The target is a lipocalin-like domain-containing protein from Flavobacteriaceae.

Target sequence: MKHFAIFKKISLLVLFITTFSTFSQENNTDLQLLIGEWKLDMSPQDKTDSNFAMMRIDKINSKTVHGTFYREGVKIQEGRINTQLDVVYVSLISGDNSGSYNTSFYYKNGKLYGSTHAVDRGFLAVWIAEKTK

Starting minibinder sequence: ETKLEKVERLIKRIEEHSNLEADEPDQVTQSRFHRIFDVVQILLDEAEASGNEEQIKRAKEFIEALAAASAVREKLNISKALLEFVKEVDAEDQ

A model of the two together, with the target as the first chain:
């Protein structure tokens, strides 16, 4: 009789732990949606204009984003993430010989919506990105 | 799309759709010049990787010229000169 009562208590504990693990896994899955390659359409209002750039997010956690932005060889120098509004917002800095680029975007419905400020050129690009494959 | 094809396409769109007599480009035209500028950045990166000092010098000169110019016709003339530079670089890769 006591073995059955202990077994029932252990089963309730395992169920409770399993529930917490599932919740934690869903949070990681939301951030993991950003990992991969993104094709940025930098003329989203004009589908006849082929104006694309690439972003690769290699690693992400609750604080930082790592990868490349714009093209191969342009590393993300610093990438930050904020989810306080239940939306994934990212800000990142990159640069090349023309100077610094400040980029920010948010995730919505499988897409990224963002802008990139080419600081030394005084130019603001706007874009929508879709994940490749 | 090759660098040559991209610069040719962008020049054609600027010629067809911008005010060529403007002292500064509108937002769409400025975006097209910025995309031409991005091709020069790629050319510079490739020249630096290969150690081609003449290509490095020429790419930097185009970057400076495009950054300094404000009038649409001036930027367009620089972009057409850049197109010839791209052709020279492509020929050297033969």
């Amino acid at each position: 009789m006591k073995h059955f009562a202990i077994f029932k208590k252990i089963s309730l504990l395992v169920l409770f732990i399993t529930t917490f693990s599932t919740f934690s896994q869903e949070n990681n899955t939301d951030l993991q949606l950003l990992i991969g390659e993104w094709k940025l359409d930098m003329s989203p209002q004009d589908k006849t204009d082929s104006n694309f750039a690439m972003m690769r997010i290699d690693k992400i956690n609750s604080k930082t984003v790592h990868g490349t932005f714009y093209r191969e060889g342009v590393k993300i120098q610093e990438g930050r993430i904020n989810t306080q509004l239940d939306v994934v917002y990212v800000s990142l800095i990159s640069g090349d010989n023309s100077g610094s680029y400040n980029t920010s975007f948010y995730y919505k419905n499988g897409k990224l919506y963002g802008s990139t400020h080419a600081v030394d050129r005084g130019f603001l690009a706007v874009w929508i990105a879709e994940k490749t494959k | 799309e090759t660098k040559l094809e991209k610069v040719e396409r962008l020049i054609k769109r600027i010629e067809e759709h911008s005010n060529l007599e403007a002292d500064e480009p509108d937002q769409v035209t400025q975006s097209r010049f910025h995309r031409i500028f991005d091709v020069v950045q790629i050319l510079l990166d490739e020249a630096e990787a290969s150690g081609n000092e003449e290509q490095i010098k020429r790419a930097k000169e185009f970057i400076e010229a495009l950054a300094a110019a404000s009038a649409v016709r001036e930027k367009l003339n620089i972009s057409k000169a850049l197109l010839e530079f791209v052709k020279e670089v492509d020929a050297e890769d033969q």

All structures and changes in binding described here are computed predictions, not measurements.

The S31I/F37K variant is predicted to bind less strongly than the starting design, which remains the running best. Both substitutions lie in the binder's helix 2, where a small hydroxyl side chain becomes a branched hydrocarbon and an aromatic ring becomes a flexible, positively charged chain. Neither design can be placed reliably on the target, so no contact can be blamed.

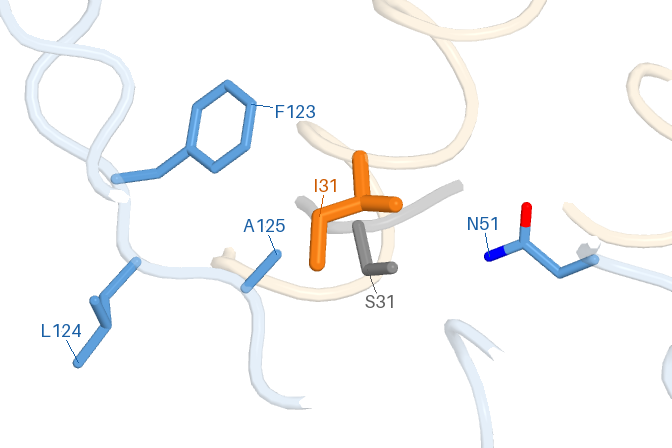
S31I near target N51, F123, L124 and A125, with the old side chain in gray, the new one in orange and target residues in blue. Only one of the repeated predictions is pictured each time, with dashes for its possible hydrogen bonds; some don't hold up in repeat predictions, and the text doesn't count them.

With A67Q in place, the target is predicted to be engaged about as well as by the running best. Glutamine adds an amide capable of hydrogen bonding to helix 3, but the binder's position on the target stays uncertain. The substitution is not kept.

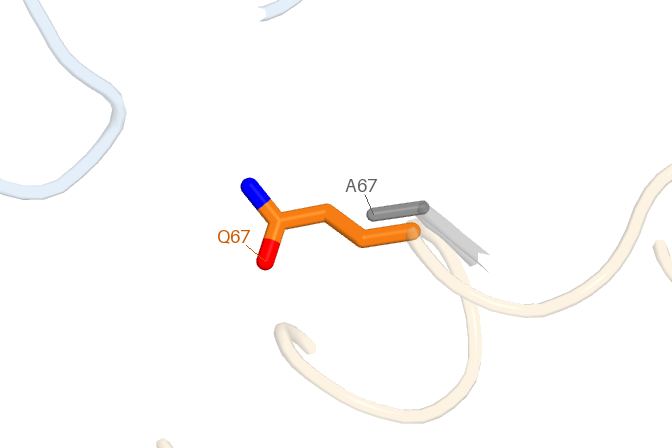
A67Q in the binder, with no target residue near enough to be drawn.

Q30L/L44V in the binder, when compared with the running best, produces roughly equivalent predicted binding. One helix 2 position loses its polar amide and another takes a shorter hydrophobic side chain. There is still no dependable model of the complex to interpret, and the starting design stays.

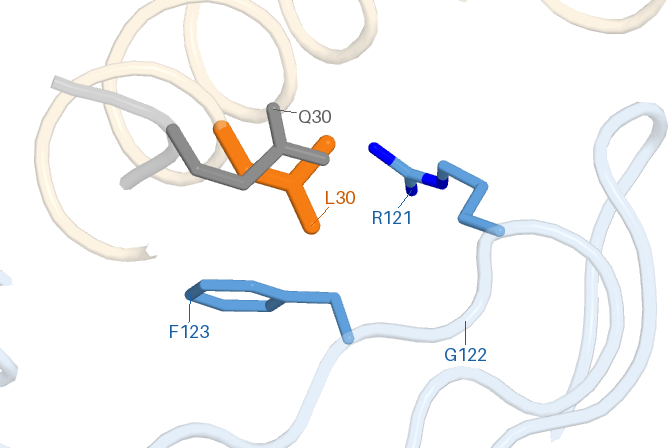
Q30L beside target R121, G122 and F123.

The Q41K/I42S variant is expected to bind about as strongly as the running best. It puts a positive charge and a small polar group at adjacent positions of helix 2. The binding arrangement remains unresolved, and neither substitution is carried forward.

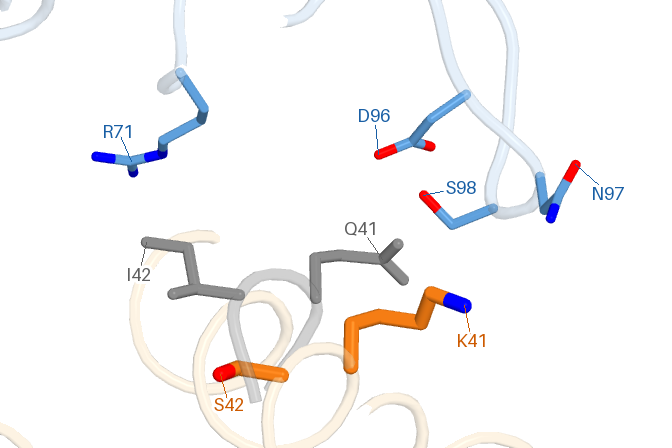
Q41K/I42S near target R71, D96, N97 and S98.

With H34N/Q41V in place, the target is predicted to be engaged far better than by the running best, and helix 2 now has a well-defined place on it. Binder N34 makes a backbone hydrogen bond with target R121 and rests against target F123, while binder V41 lies against target D96, N97 and S98. Both new side chains are smaller than the old ones, which may let the helix sit closer, though their contributions cannot be separated. This variant becomes the running best.

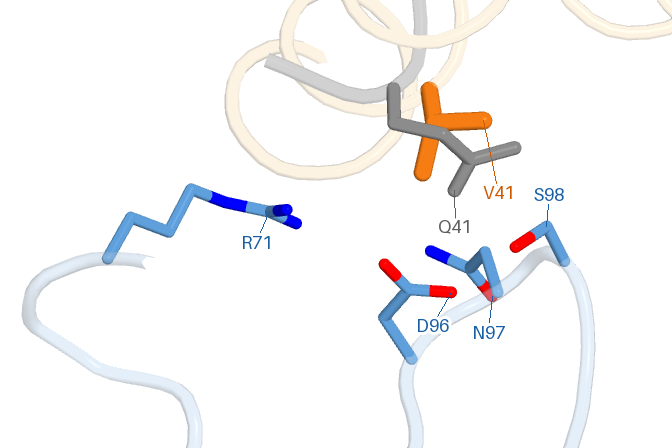
Q41V with target R71, D96, N97 and S98.

L82F/V86A, when compared with the running best, produces looser predicted binding and is set aside. These helix 4 positions have no lasting contact with the target before or after. Salt bridges appear elsewhere, from binder R9 to target D49 and from binder R32 to target D46, so the contacts do not explain the decline. A larger side chain at 82 and a smaller one at 86 may disturb the binder's own packing.

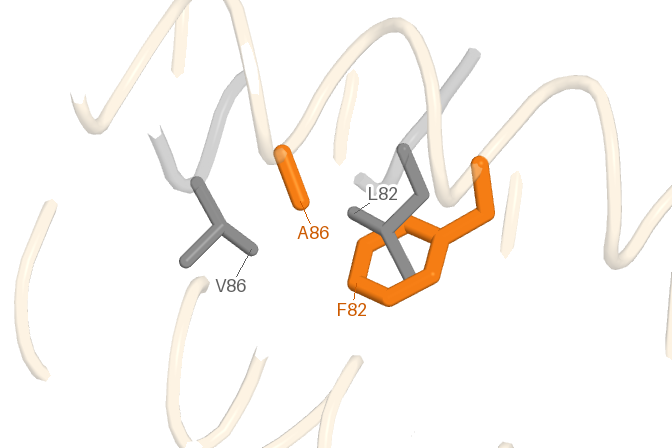
L82F/V86A in the binder, with no target residue within drawing range.

The N34Y/R35Y variant is predicted to bind far less strongly than the running best and is dropped. Binder Y34 keeps the backbone hydrogen bond with target R121 and leans on target R121 and F123. Binder R35 had a salt bridge with target D49 and a hydrogen bond to the backbone of target S50. Tyrosine gives up both, staying against target N51 and reaching target M42. Losing the charge pair is a plausible cost, as is the added bulk at 34.

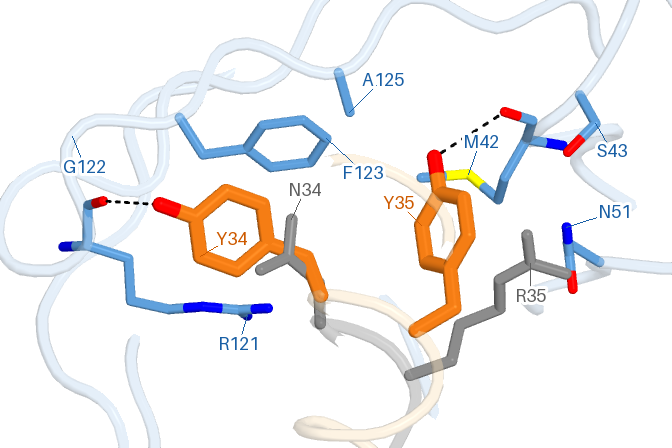
N34Y/R35Y among target M42, N51, R121 and F123.

With R13Y/D38L in place, predicted engagement is far worse than for the running best, and the binder can no longer be positioned with confidence. Binder D38, in helix 2, had touched and hydrogen-bonded to target Y70 while forming a salt bridge with target R121. Leucine can supply neither polar interaction. Binder R13, in helix 1, only grazed target T48, so D38L is the likelier cause, although it is not tested alone. Neither substitution is kept.

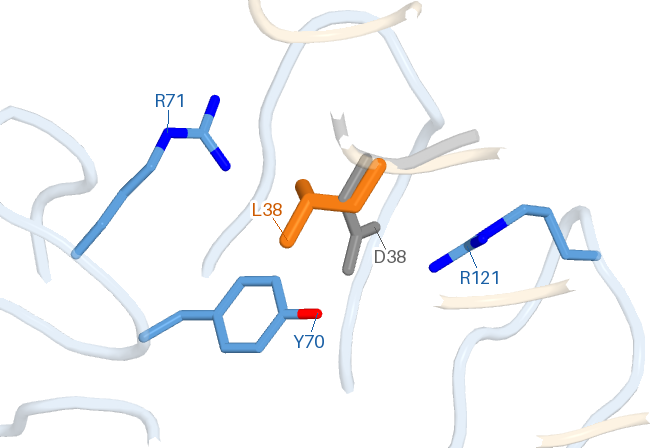
D38L near target Y70, R71 and R121.

D38S/V41Q, when compared with the running best, produces far looser predicted binding, and again the complex loses its defined arrangement. Serine at binder position 38 lacks the charge that paired with target R121 and has less reach toward target Y70. At 41, the starting glutamine replaces the compact valine that fitted against target D96, N97 and S98. Either change could be responsible, and the running best stands.

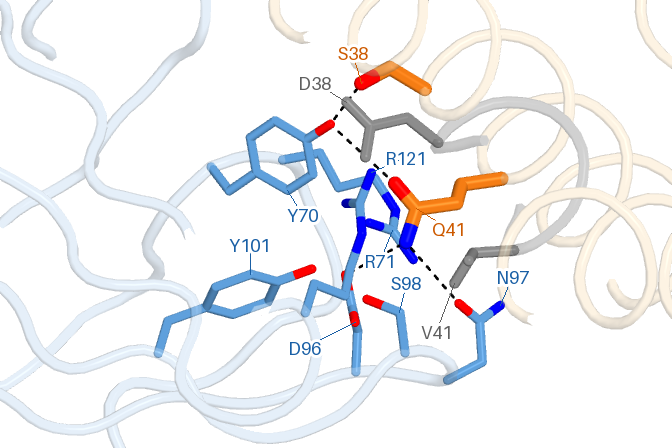
D38S/V41Q with target Y70, D96, N97, S98 and R121.

The N34H/L44F variant is computed to bind far less strongly than the running best and is discarded. The contacts offer little explanation: binder H34 keeps the interactions with target R121 and F123, binder F44 meets target N97 as leucine did, and hydrogen bonds are added elsewhere. Both substitutions put larger, rigid rings on helix 2, which may touch the same neighbours while fitting them less well.

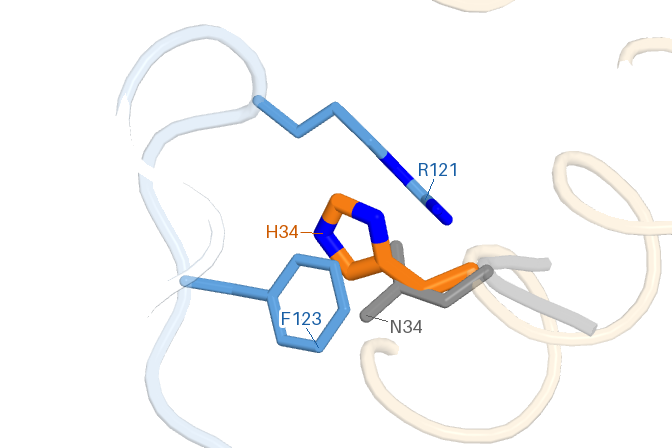
N34H beside target R121 and F123.

With L44R in place, the target is expected to be engaged far worse than by the running best, so leucine stays. Binder L44 rested on target N97, whereas arginine only brushes target N97 and S98. Nearby, binder V41 loses touch with target D96, and binder D45 loses its hydrogen bond to target N97. The long, charged side chain seems to unsettle this whole patch, and new salt bridges from binder R9 and R13 do not compensate.

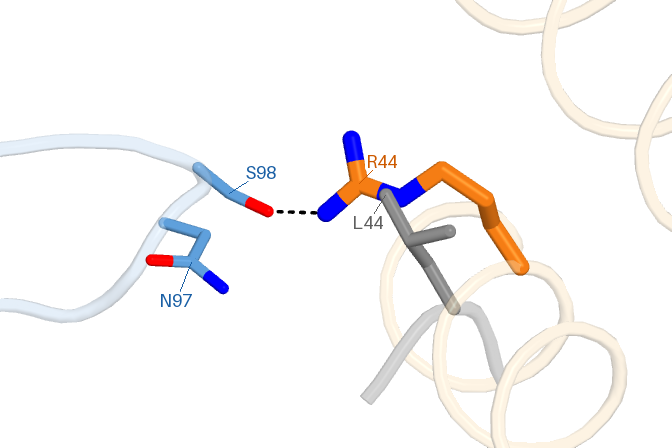
L44R beside target N97 and S98.

F37L in the binder, when compared with the running best, produces tighter predicted binding. Leucine lies against target S98 and R121, just as phenylalanine did, so the gain involves no new partner. A smaller, branched hydrocarbon may fit beside the serine and the aliphatic stem of the arginine more easily than a flat ring does. As the only substitution, F37L earns the credit, and it joins H34N/Q41V in the running best.

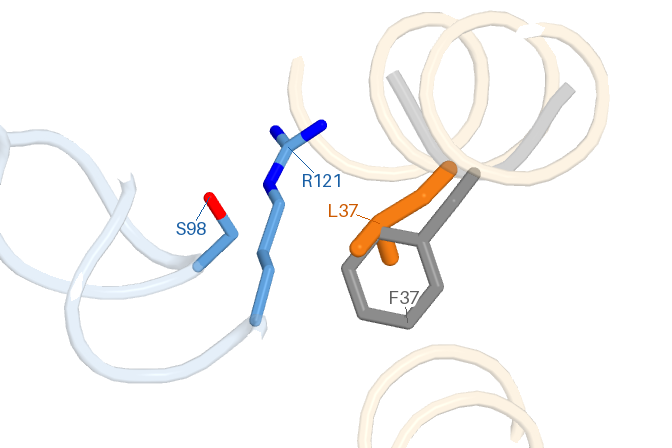
F37L next to target S98 and R121.

The S31K/D38S variant is expected to bind far less strongly than the running best and is not kept. Binder K31 exchanges a hydrogen bond to target N51 for bonds to target S43 and the backbone of target M42. Binder S38 can hydrogen-bond to target R121, but the salt bridge and the interactions with target Y70 are gone. Every variant that removes binder D38 fares far worse, whatever accompanies it, which suggests that the carboxylate matters.

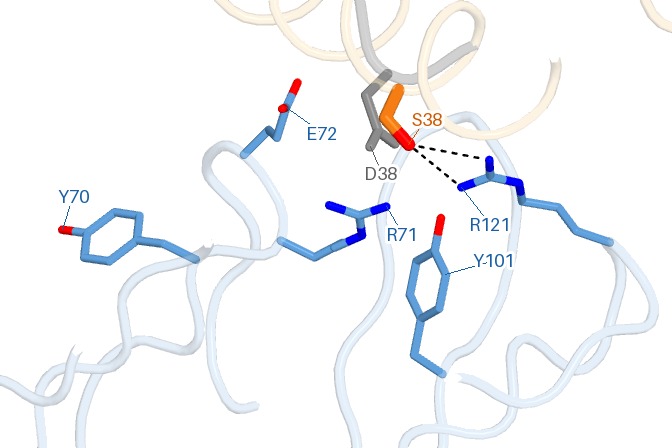
D38S among target Y70, R71, Y101 and R121.

With N34S/L37M in place, modelled engagement is far worse than for the running best, which is retained. Binder S34 preserves the backbone hydrogen bond with target R121, adds another hydrogen bond to it and touches target F123. Binder M37 meets target S98 and R121 as leucine did. These contacts do not account for so large a drop. Flexible methionine may cost more to hold in place, or serine may fill its site less well.

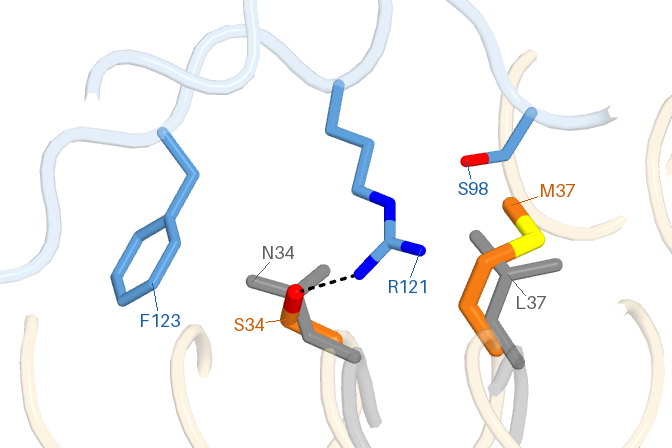
N34S/L37M with target S98, R121 and F123.

D45N, when compared with the running best, produces far looser predicted binding. This helix 2 substitution is especially informative because it removes a charge while nearly preserving shape. Binder N45 still hydrogen-bonds to target N97, but the salt bridge to target R71 disappears, and binder V41 slips away from target N97. The charge pair is probably the main loss, and salt bridges gained by helix 1 do not replace it. Aspartate stays.

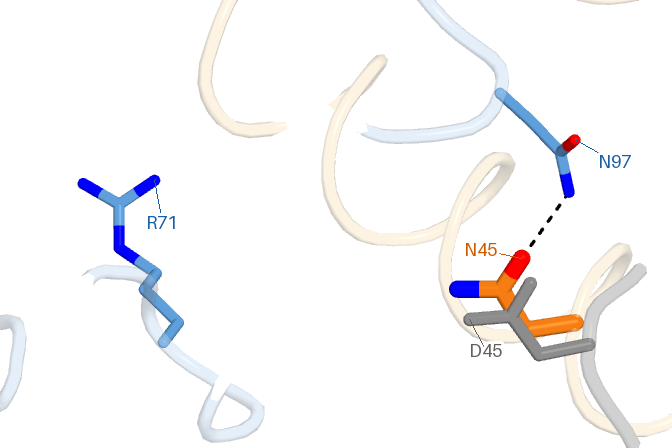
D45N near target R71 and N97.

The S31V/I42S variant is predicted to bind far less strongly than the running best and is set aside. Binder V31 touches target F123 but cannot make serine's hydrogen bond to target N51. Binder I42 had lain against target R71, which the shorter serine scarcely reaches. Binder L37 and V41 also lose contact with target S98 and N97, respectively. Poorer packing along helix 2 is a reasonable inference, though neither substitution can be singled out.

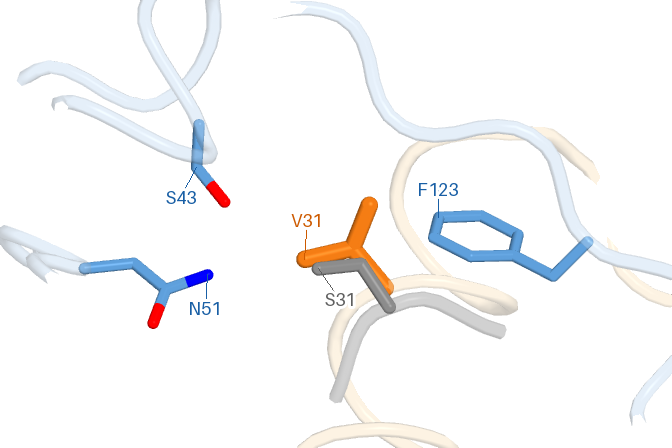
S31V near target S43, N51 and F123.

With V28R/A67Q in place, the target is predicted to be engaged better than by the running best, and both substitutions are carried forward. Neither old side chain had a consistent partner on the target. Now binder R28, early in helix 2, forms a salt bridge with target D46, and binder Q67 hydrogen-bonds to the backbone of target S98. Longer polar side chains seem to extend the interface. A67Q alone made little difference in the starting design, so it may help only once helix 2 is seated, or V28R may supply the gain.

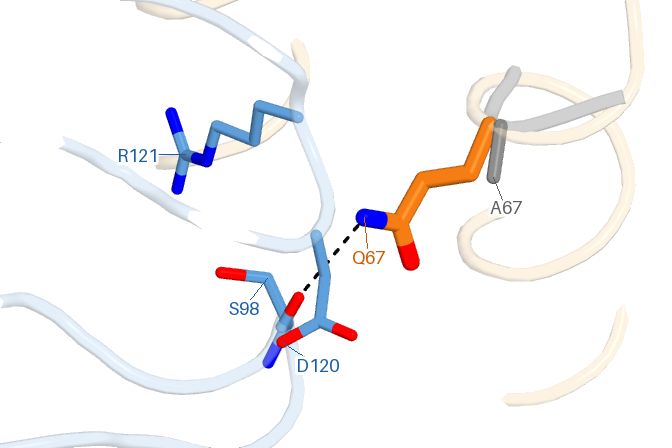
A67Q with target S98, D120 and R121.

Q27K/Q67Y, when compared with the running best, produces about equivalent predicted binding and is not adopted. In helix 2, binder K27 rests on target F123 as glutamine did, plausibly through the methylene groups that both possess. Binder Y67 keeps the hydrogen bond to the backbone of target S98 and adds contact with target D120 and R121. Both positions may be tolerant, or the two effects may cancel.

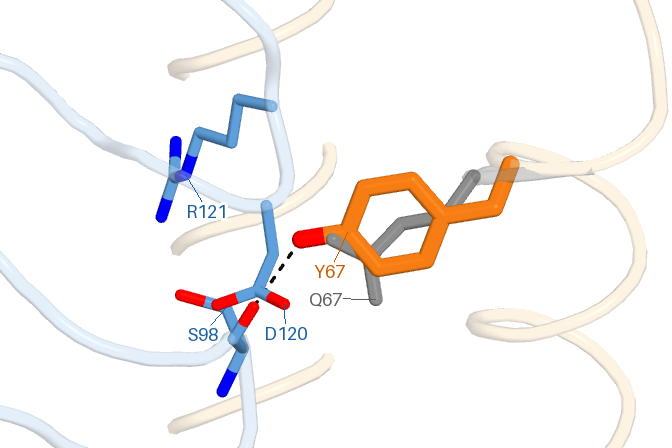
Q67Y with target S98, D120 and R121.

The Q30L/N34S variant is expected to bind less strongly than the running best, which stays. Binder L30 maintains glutamine's contact with target F123, and binder S34 again adds a hydrogen bond to target R121 and contact with target F123. Other contacts appear too, but binder Q67 loses its bond to the backbone of target S98. That loss may contribute. Both variants containing N34S fall behind, hinting that asparagine suits the site better despite serine's extra hydrogen bond.

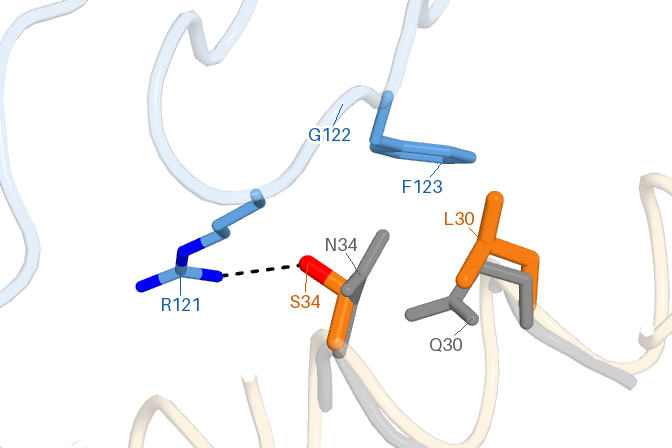
Q30L/N34S beside target R121, G122 and F123.

The best design overall carries V28R/H34N/F37L/Q41V/A67Q. It has a confidently modelled interface and is predicted to bind far better than the starting design.

Final sequence: ETKLEKVERLIKRIEEHSNLEADEPDQRTQSRFNRILDVVVILLDEAEASGNEEQIKRAKEFIEALQAASAVREKLNISKALLEFVKEVDAEDQ

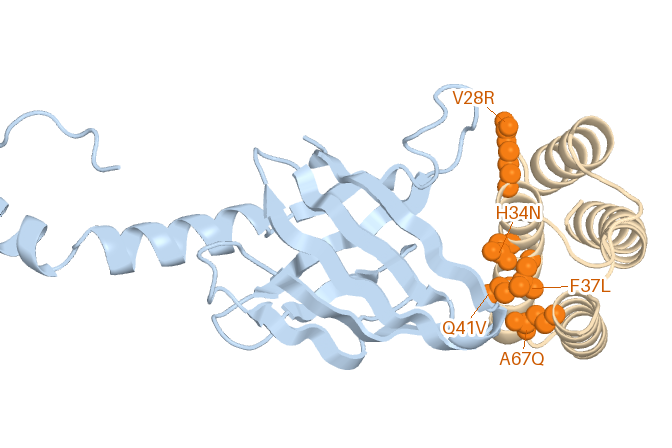
The whole final complex, with the target in pale blue, the binder in pale orange and side chains that differ from the start as orange spheres.

The predictions favor a binder that presents helix 2 to this target with well-placed charges. Binder positions 38 and 45 call for aspartate, with D38 meeting target Y70 and R121, and D45 meeting target R71 and N97. The evidence is cleanest at 45, where even the matching amide does far worse. Arginines at binder positions 28 and 35 complement target D46 and D49, although each is changed only as part of a pair.

Around these charges, the favored side chains are aliphatic and moderate in size: binder L37 against target S98 and R121, binder V41 against target D96 and S98, binder I42 against target R71, and binder L44 against target N97. Asparagine is the preferred residue at binder position 34, beside target R121. The edges appear more permissive, with binder Q27 and Q30 resting on target F123, and either glutamine or tyrosine at binder position 67 reaching the backbone of target S98.

The predictions argue against neutralizing either aspartate, putting arginine at 44 or restoring phenylalanine at 37. Less directly, paired substitutions caution against rings or serine at 34, glutamine at 41, serine at 42, replacing binder S31 and repacking helix 4. Extra contacts alone are a poor guide, since several variants gain salt bridges from helix 1 and are still predicted to bind less strongly.